Redesigning a minibinder against a Bacteroidota acyl carrier protein

The starting design is a 75-residue minibinder that lays its second and third helices against a largely helical face of its target, an acyl carrier protein from Bacteroidota.

Starting design: MFLEALKRAEEVAEKVKELMENGEEVPPELVEEAREAMLNLFEALRKENLREYRGIVRRIFWEGFLPFFLQQQQQ

Target: MKGMNVAKKLFKVFESYGINLNGRQGNLHLKNDLHMDEVFINGLIFELEYVSKKNLEKEFGELELRPVSLMEEFVS

The two are predicted to dock like this:
């Protein structure tokens, strides 16, 4: 139950940044493929942390910046 | 260090808000100032691991900067 609820919240976060996880965008690199501004990337990660209620234990630069990888990082 | 970054981000957000509410264009220099202020705030929050301030930072970003940056990004 909780895992599904968190996943829905994460989907909505990505959608608010224009990213649809039902298509090919799930494996596109936020910076290299989607060309997102650094402030948006930082804001997206922050929002994922906030709604998932997880503390990111990796350094920001060690994250794989692809939506599906980020989903795996924050889904409990 | 975080409190200084927070104060800075709030100050820049108010400047941007006032200009937008008055129908004035935000100068490119202020756009860059806002970008730097917000990035510094995110970094300070993570580096100092200040969980109790996440809600405040989210509000500043989501309500103060995100709509503005999205508007700029479309140009």
């Amino acid at each position: 139950m909780k895992g599904m609820n968190v996943a829905k919240k994460l989907f909505k976060v990505f959608e608010s940044y224009g990213i649809n996880l039902n298509g090919r965008q799930g494996n596109l690199h936020l910076k290299n493929d989607l060309h997102m501004d650094e402030v948006f990337i930082n804001g997206l990660i922050f929002e994922l942390e906030y709604v998932s209620k997880k503390n990111l234990e990796k350094e920001f630069g060690e994250l794989e910046l692809r939506p599906v990888s980020l989903m795996e990082e924050f889904v409990s | 260090m975080f409190l200084e970054a927070l104060k800075r981000a709030e100050e820049v957000a108010e400047k941007v808000k006032e200009l937008m509410e008055n129908g004035e264009e935000v100068p490119p220099e202020l756009v860059e100032e806002a970008r730097e202020a917000m990035l510094n705030l995110f970094e300070a929050l993570r580096k100092e691991n200040l969980r109790e301030y996440r809600g405040i930072v989210r509000r500043i970003f989501w309500e103060g900067f995100l709509p503005f940056f999205l508007q700029q990004q479309q140009q």

The binder's Phe42, Leu45 and Val57 gather around the target's Phe46, while its Leu66, Phe69 and Leu70 cover the target's Phe40. Binder Arg35 and Arg58 form salt bridges with target Asp37 and Glu47, respectively. All structures and outcomes here are computed predictions, and real binding may differ. Each step makes substitutions in the running best, initially this design.

1. What happens when binder Arg51, in helix 3, changes to Glu? The design scores about the same, so the running best stays. Arg51 rests against target Asn55, and Glu hydrogen-bonds to it instead, while binder Arg54 gains a salt bridge with target Glu49. The neutral Asn55 seems to accept a neighbour of either charge.

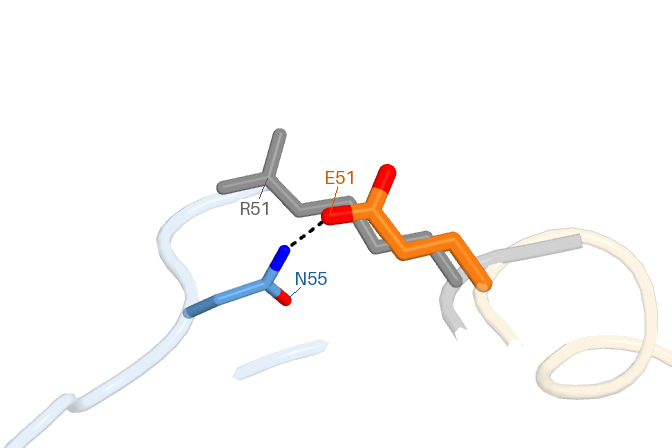
Arg51 to Glu beside target Asn55, with the old side chain gray, the new one orange and the target residue blue. The close-ups each come from a single predicted structure, whose polar contacts are dashed; a bond that most other predictions lack is treated as absent in the text.

2. How does the binder fare with Arg46 to Leu and Gly55 to Arg? It is predicted to bind worse, and both are dropped. Arg46, in helix 2, hydrogen-bonds to the side chain and backbone of target Asn42 and touches target Phe60. Gly55, in helix 3, only grazes target Tyr50. Leucine cannot supply those hydrogen bonds, which may matter, but the variant has no reliable placement to inspect.

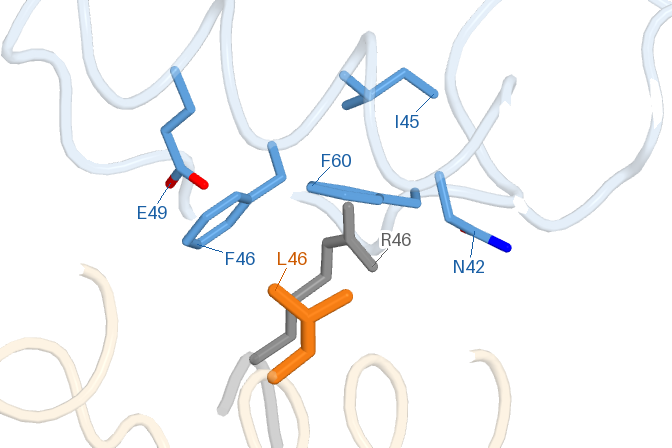
Arg46 to Leu, with target Asn42, Ile45, Phe46, Glu49 and Phe60.

3. What about Phe42 to Met together with Gly55 to Leu? This pair scores below the running best and is discarded. The binder's Phe42 lies across target Asn42, Gly43 and Phe46. Flexible methionine may cover that patch less well, or leucine may crowd target Tyr50, but the modelled complex is too uncertain to tell.

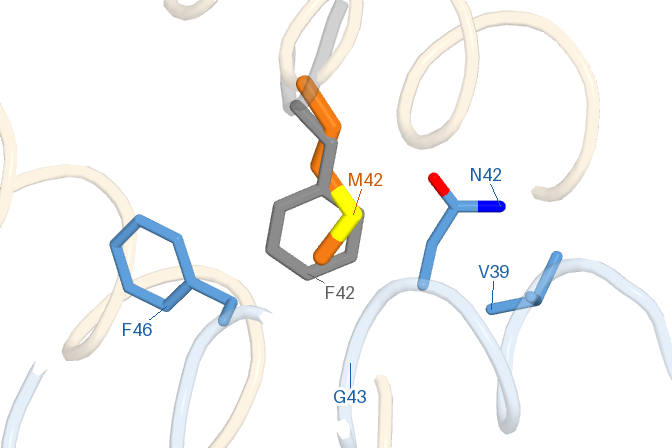
Phe42 to Met, with target Val39, Asn42, Gly43 and Phe46.

4. Does Leu66 to Ile, in helix 3, make a difference? Predicted binding is about unchanged, and leucine stays. Leucine touches target Tyr17 and Phe40, whereas isoleucine, which branches closer to the backbone, keeps only Phe40. Binder Trp62 picks up the contact with Tyr17, perhaps compensating.

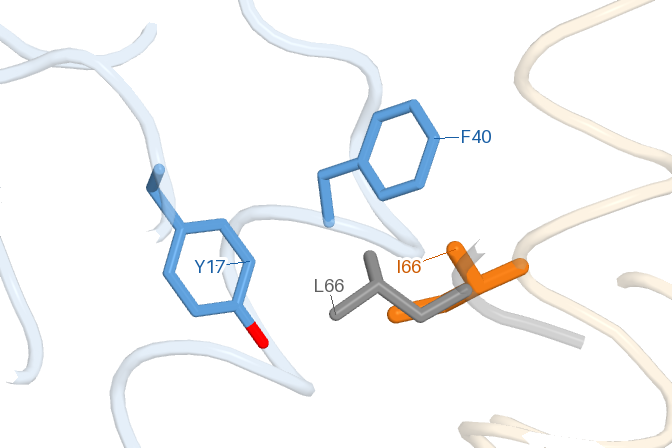
Leu66 to Ile, with target Tyr17 and Phe40.

5. What follows from Gly55 to Tyr and Arg58 to Val, a turn apart in helix 3? The design is predicted to bind worse and is set aside. Binder Arg58 stretches along target Phe46 and Tyr50 while pairing with target Glu47. Short, uncharged valine is unlikely to do both jobs, though without a dependable model of the complex, the bulky tyrosine is also a suspect.

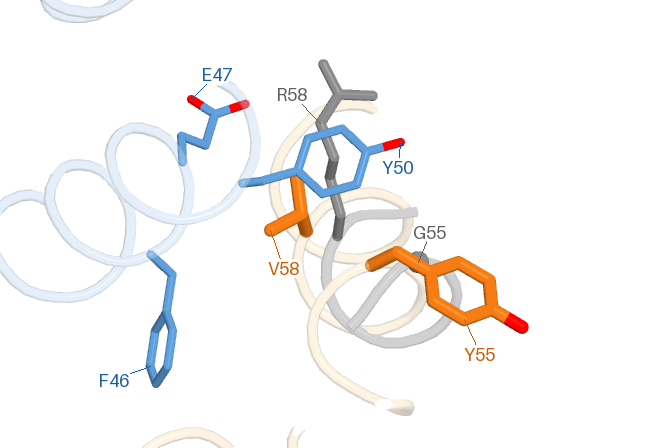
Arg58 to Val and Gly55 to Tyr, with target Phe46, Glu47 and Tyr50.

6. What does Gln73 to His do near the end of helix 3? It scores level with the running best and is not kept. Both side chains lean on target Phe40, so the ring appears to add little that glutamine does not already provide.

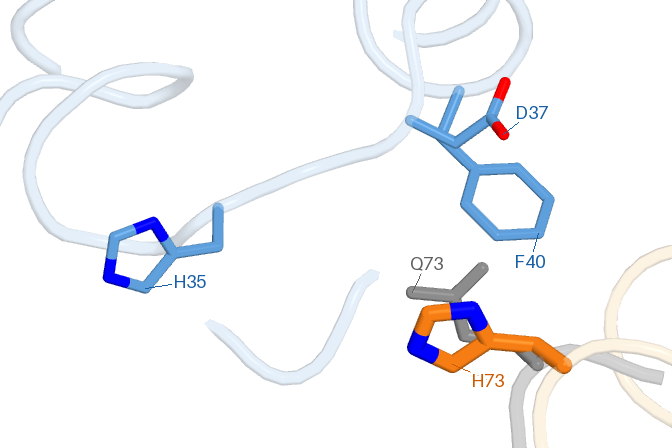
Gln73 to His, with target His35, Asp37 and Phe40.

7. How do Arg51 to Val and Arg58 to Ala work out? Together they score below the running best, so both arginines remain. The variant cannot be placed on the target with confidence. Since position 51 tolerates glutamate in step 1, suspicion falls on alanine, which lacks the reach and charge that Arg58 offers target Phe46, Glu47 and Tyr50. Neither substitution is tested alone, however.

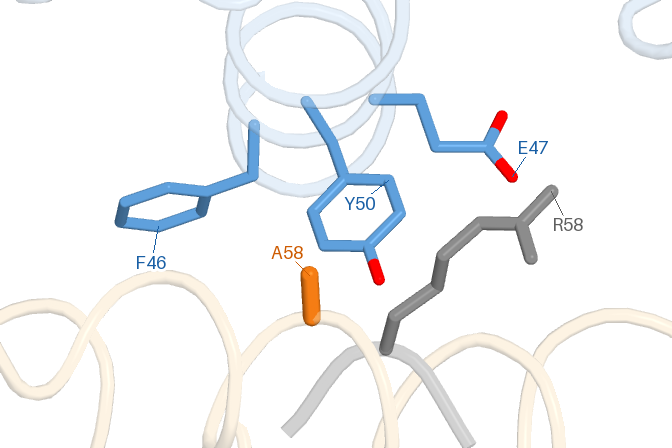
Arg58 to Ala, with target Phe46, Glu47 and Tyr50.

8. What comes of Asn49 to Arg and Leu66 to Arg? The design is predicted to bind better and becomes the running best. In the binder's loop, position 49 gives up a hydrogen bond to target Asn55 and just brushes target Leu56. Position 66 trades packing against target Tyr17 and Phe40 for a hydrogen bond to the backbone of target Ser16. Arginine's long reach and polar tip may suit that edge, but the two effects cannot be separated.

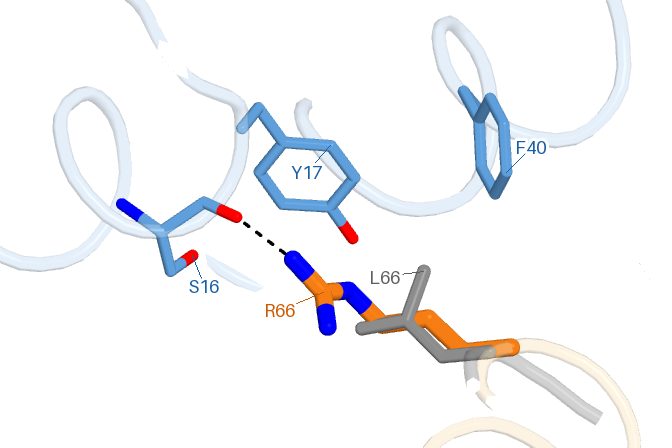
Leu66 to Arg, with target Ser16, Tyr17 and Phe40.

9. Where do Arg54 to Lys and Arg58 to His lead? The pair scores above the running best and is carried forward. Binder Lys54 keeps arginine's contacts with target Phe46, Tyr50 and the backbone of the target's own Lys54, adding a salt bridge to target Glu49 and a hydrogen bond to target Asn55. His58 still lies against Phe46 and Tyr50, with a hydrogen bond replacing the salt bridge to target Glu47. Binder Arg66 also gains contact with target Tyr17. Either substitution could drive the gain, but position 58 evidently need not be arginine.

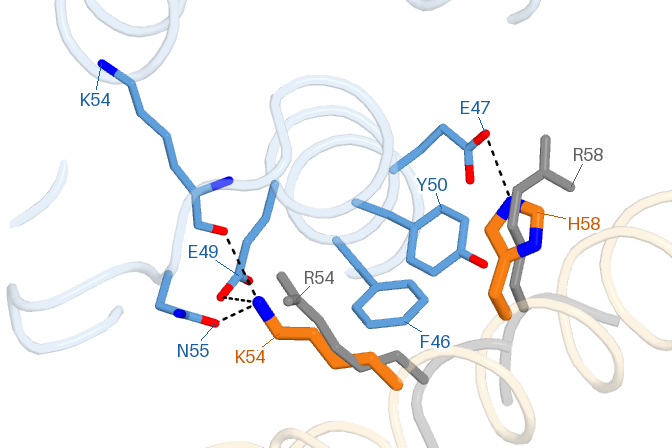
Arg54 to Lys and Arg58 to His, with target Phe46, Glu47, Glu49, Tyr50, Lys54 and Asn55.

10. What is the effect of Leu70 to Glu in helix 3? The binder is predicted to bind worse, so leucine is retained. Both residues touch target Phe40, and the contacts alone do not explain the drop. A plausible cause is the cost of holding a negative charge against a nonpolar ring.

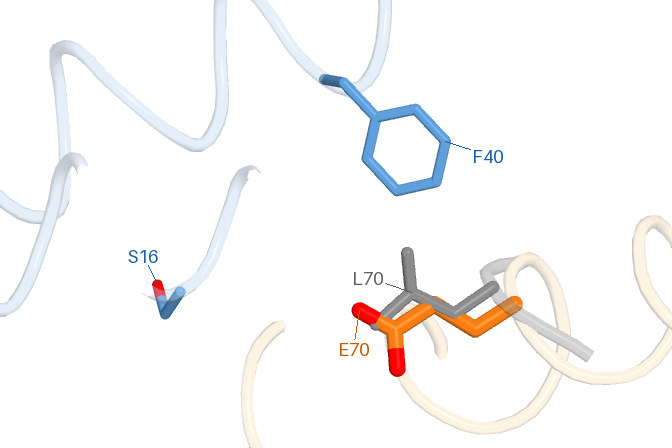
Leu70 to Glu, with target Ser16 and Phe40.

11. How does the design respond to Phe61 to Trp, midway along helix 3? It scores above the running best and takes its place. Phenylalanine touches only target Gly43. Tryptophan also spreads over target Tyr17, Val39, Phe40 and Glu47, and hydrogen-bonds to Tyr17 and Glu47. Glycine has no side chain, so it probably leaves a hollow that the larger ring fills, with the ring's NH serving the polar rim.

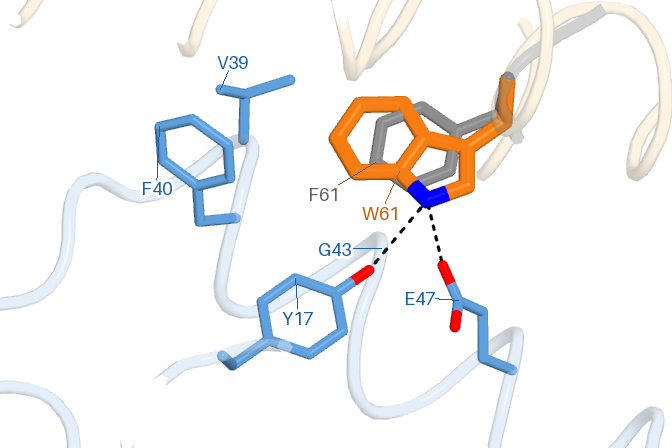
Phe61 to Trp, with target Tyr17, Val39, Phe40, Gly43 and Glu47.

12. Do Met1 to Ser and Arg59 to Glu shift the prediction? The design scores much the same, and neither is adopted. These positions, at the binder's start and in helix 3, make no consistent contact with the target before or after, which likely explains the indifference.

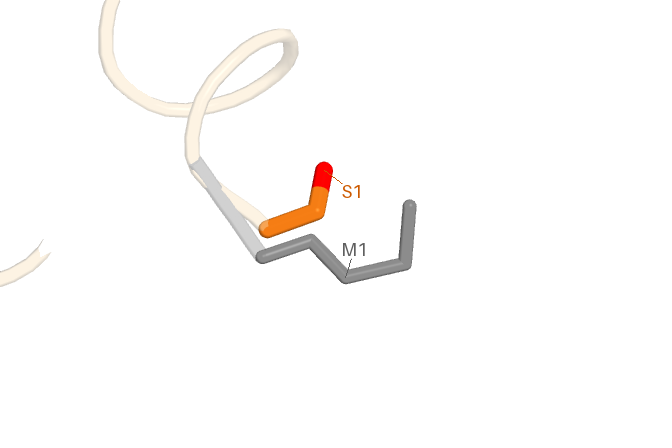
Met1 to Ser, with no target residue near enough to show.

13. What results from Met38 to Ile with Trp62 to Gln? Predicted binding holds steady, and the running best stands. In helix 2, isoleucine only skims target Val39, where methionine sits against it. Gln62 hydrogen-bonds to target Glu47 in place of tryptophan's packing. Binder Arg66 gains contact with target Ser16, while binder Leu39 loses target Val39 and binder Arg51 loses its salt bridge to target Glu57. The gains and losses may cancel.

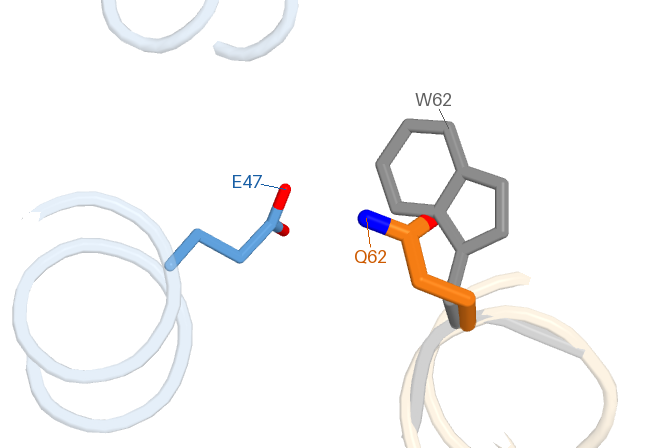
Trp62 to Gln, with target Glu47.

14. What if Arg51 to Glu is combined with Phe69 to Ile? The combination scores below the running best and is rejected. Ile69 keeps phenylalanine's contacts with target Val39 and Phe40. Glu51 hydrogen-bonds to target Asn55 but cannot pair with target Glu57, and salt bridges from binder Arg49 to Glu57 and binder Lys54 to target Glu49 also vanish. The charge reversal, harmless in step 1, may now disturb a network formed since then, or isoleucine may cover its patch less fully.

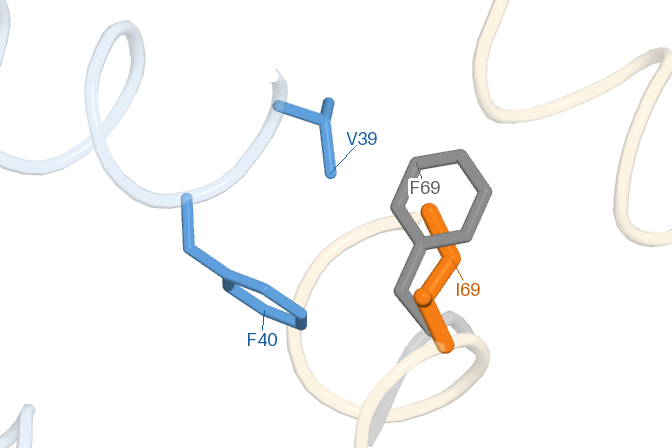
Phe69 to Ile, with target Val39 and Phe40.

15. How does Glu25 to Pro fare alongside Trp62 to Gln? The design is predicted to bind about as well, and neither is carried forward. Position 25, in a binder loop, has no lasting target contact either way. Gln62 again hydrogen-bonds to target Glu47, binder Arg66 meets target Ser16, and binder Arg35 adds a salt bridge to target Glu38. Extra contacts do not always improve a prediction.

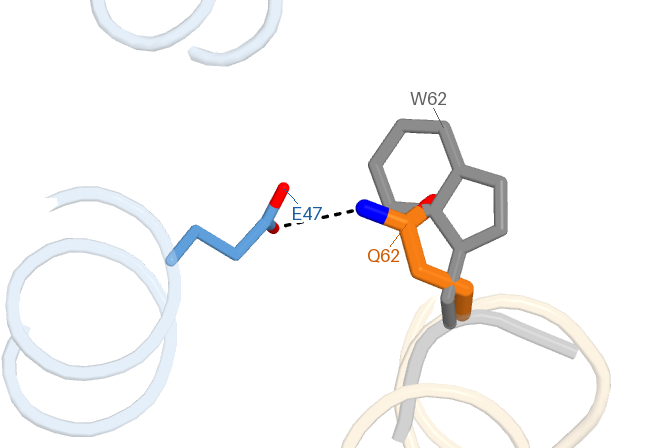
Trp62 to Gln, shown beside target Glu47.

16. What do Glu18 to Ala and Arg51 to Asn bring? They score on a par with the running best, which is kept. Neither residue at 18, in helix 1, steadily contacts the target. Asn51 hydrogen-bonds to target Asn55, but target Glu57 loses its salt bridges to binder positions 49 and 51. Binder Arg46 also loses its hydrogen bond to target Asn42, and binder Lys54 its packing against target Glu49. The Glu57 bridges thus look dispensable, so their loss alone is unlikely to explain step 14.

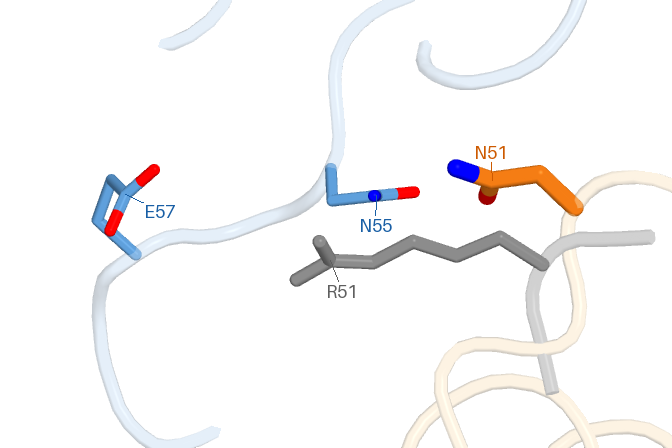
Arg51 to Asn, with target Asn55 and Glu57.

The best design overall comes from step 11 and carries Asn49 to Arg, Arg54 to Lys, Arg58 to His, Phe61 to Trp and Leu66 to Arg. It is predicted to bind far better than the start, with a confidently modelled interface.

Final design: MFLEALKRAEEVAEKVKELMENGEEVPPELVEEAREAMLNLFEALRKERLREYKGIVHRIWWEGFRPFFLQQQQQ

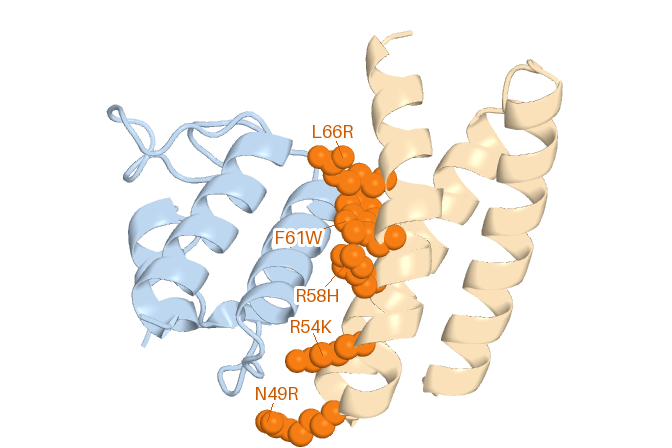
The whole final complex, with the target pale blue, the binder pale orange and side chains that differ from the start as orange spheres.

Against this target, the predictions favor a nonpolar centre bordered by polar side chains. Tryptophan at binder position 61, over target Gly43, is the only gain traced to a single substitution. Binder Phe42, Leu45 and Val57 cover target Phe46, and binder Phe69 and Leu70 cover target Phe40. Around them, the favored pairs are Lys54 with His58, which lie along target Tyr50 as the lysine pairs with target Glu49, and Arg49 with Arg66, which end up reaching target Glu57 and Glu47, respectively.

The predictions argue against glutamate at binder position 70. On the weaker evidence of paired substitutions, they also discourage small nonpolar residues at 58, bulky replacements for Gly55, and giving up Phe42, Arg46 or Phe69. Binder positions 38, 62 and 73 tolerate the alternatives tried, and the substitutions away from the interface bring no evident gain.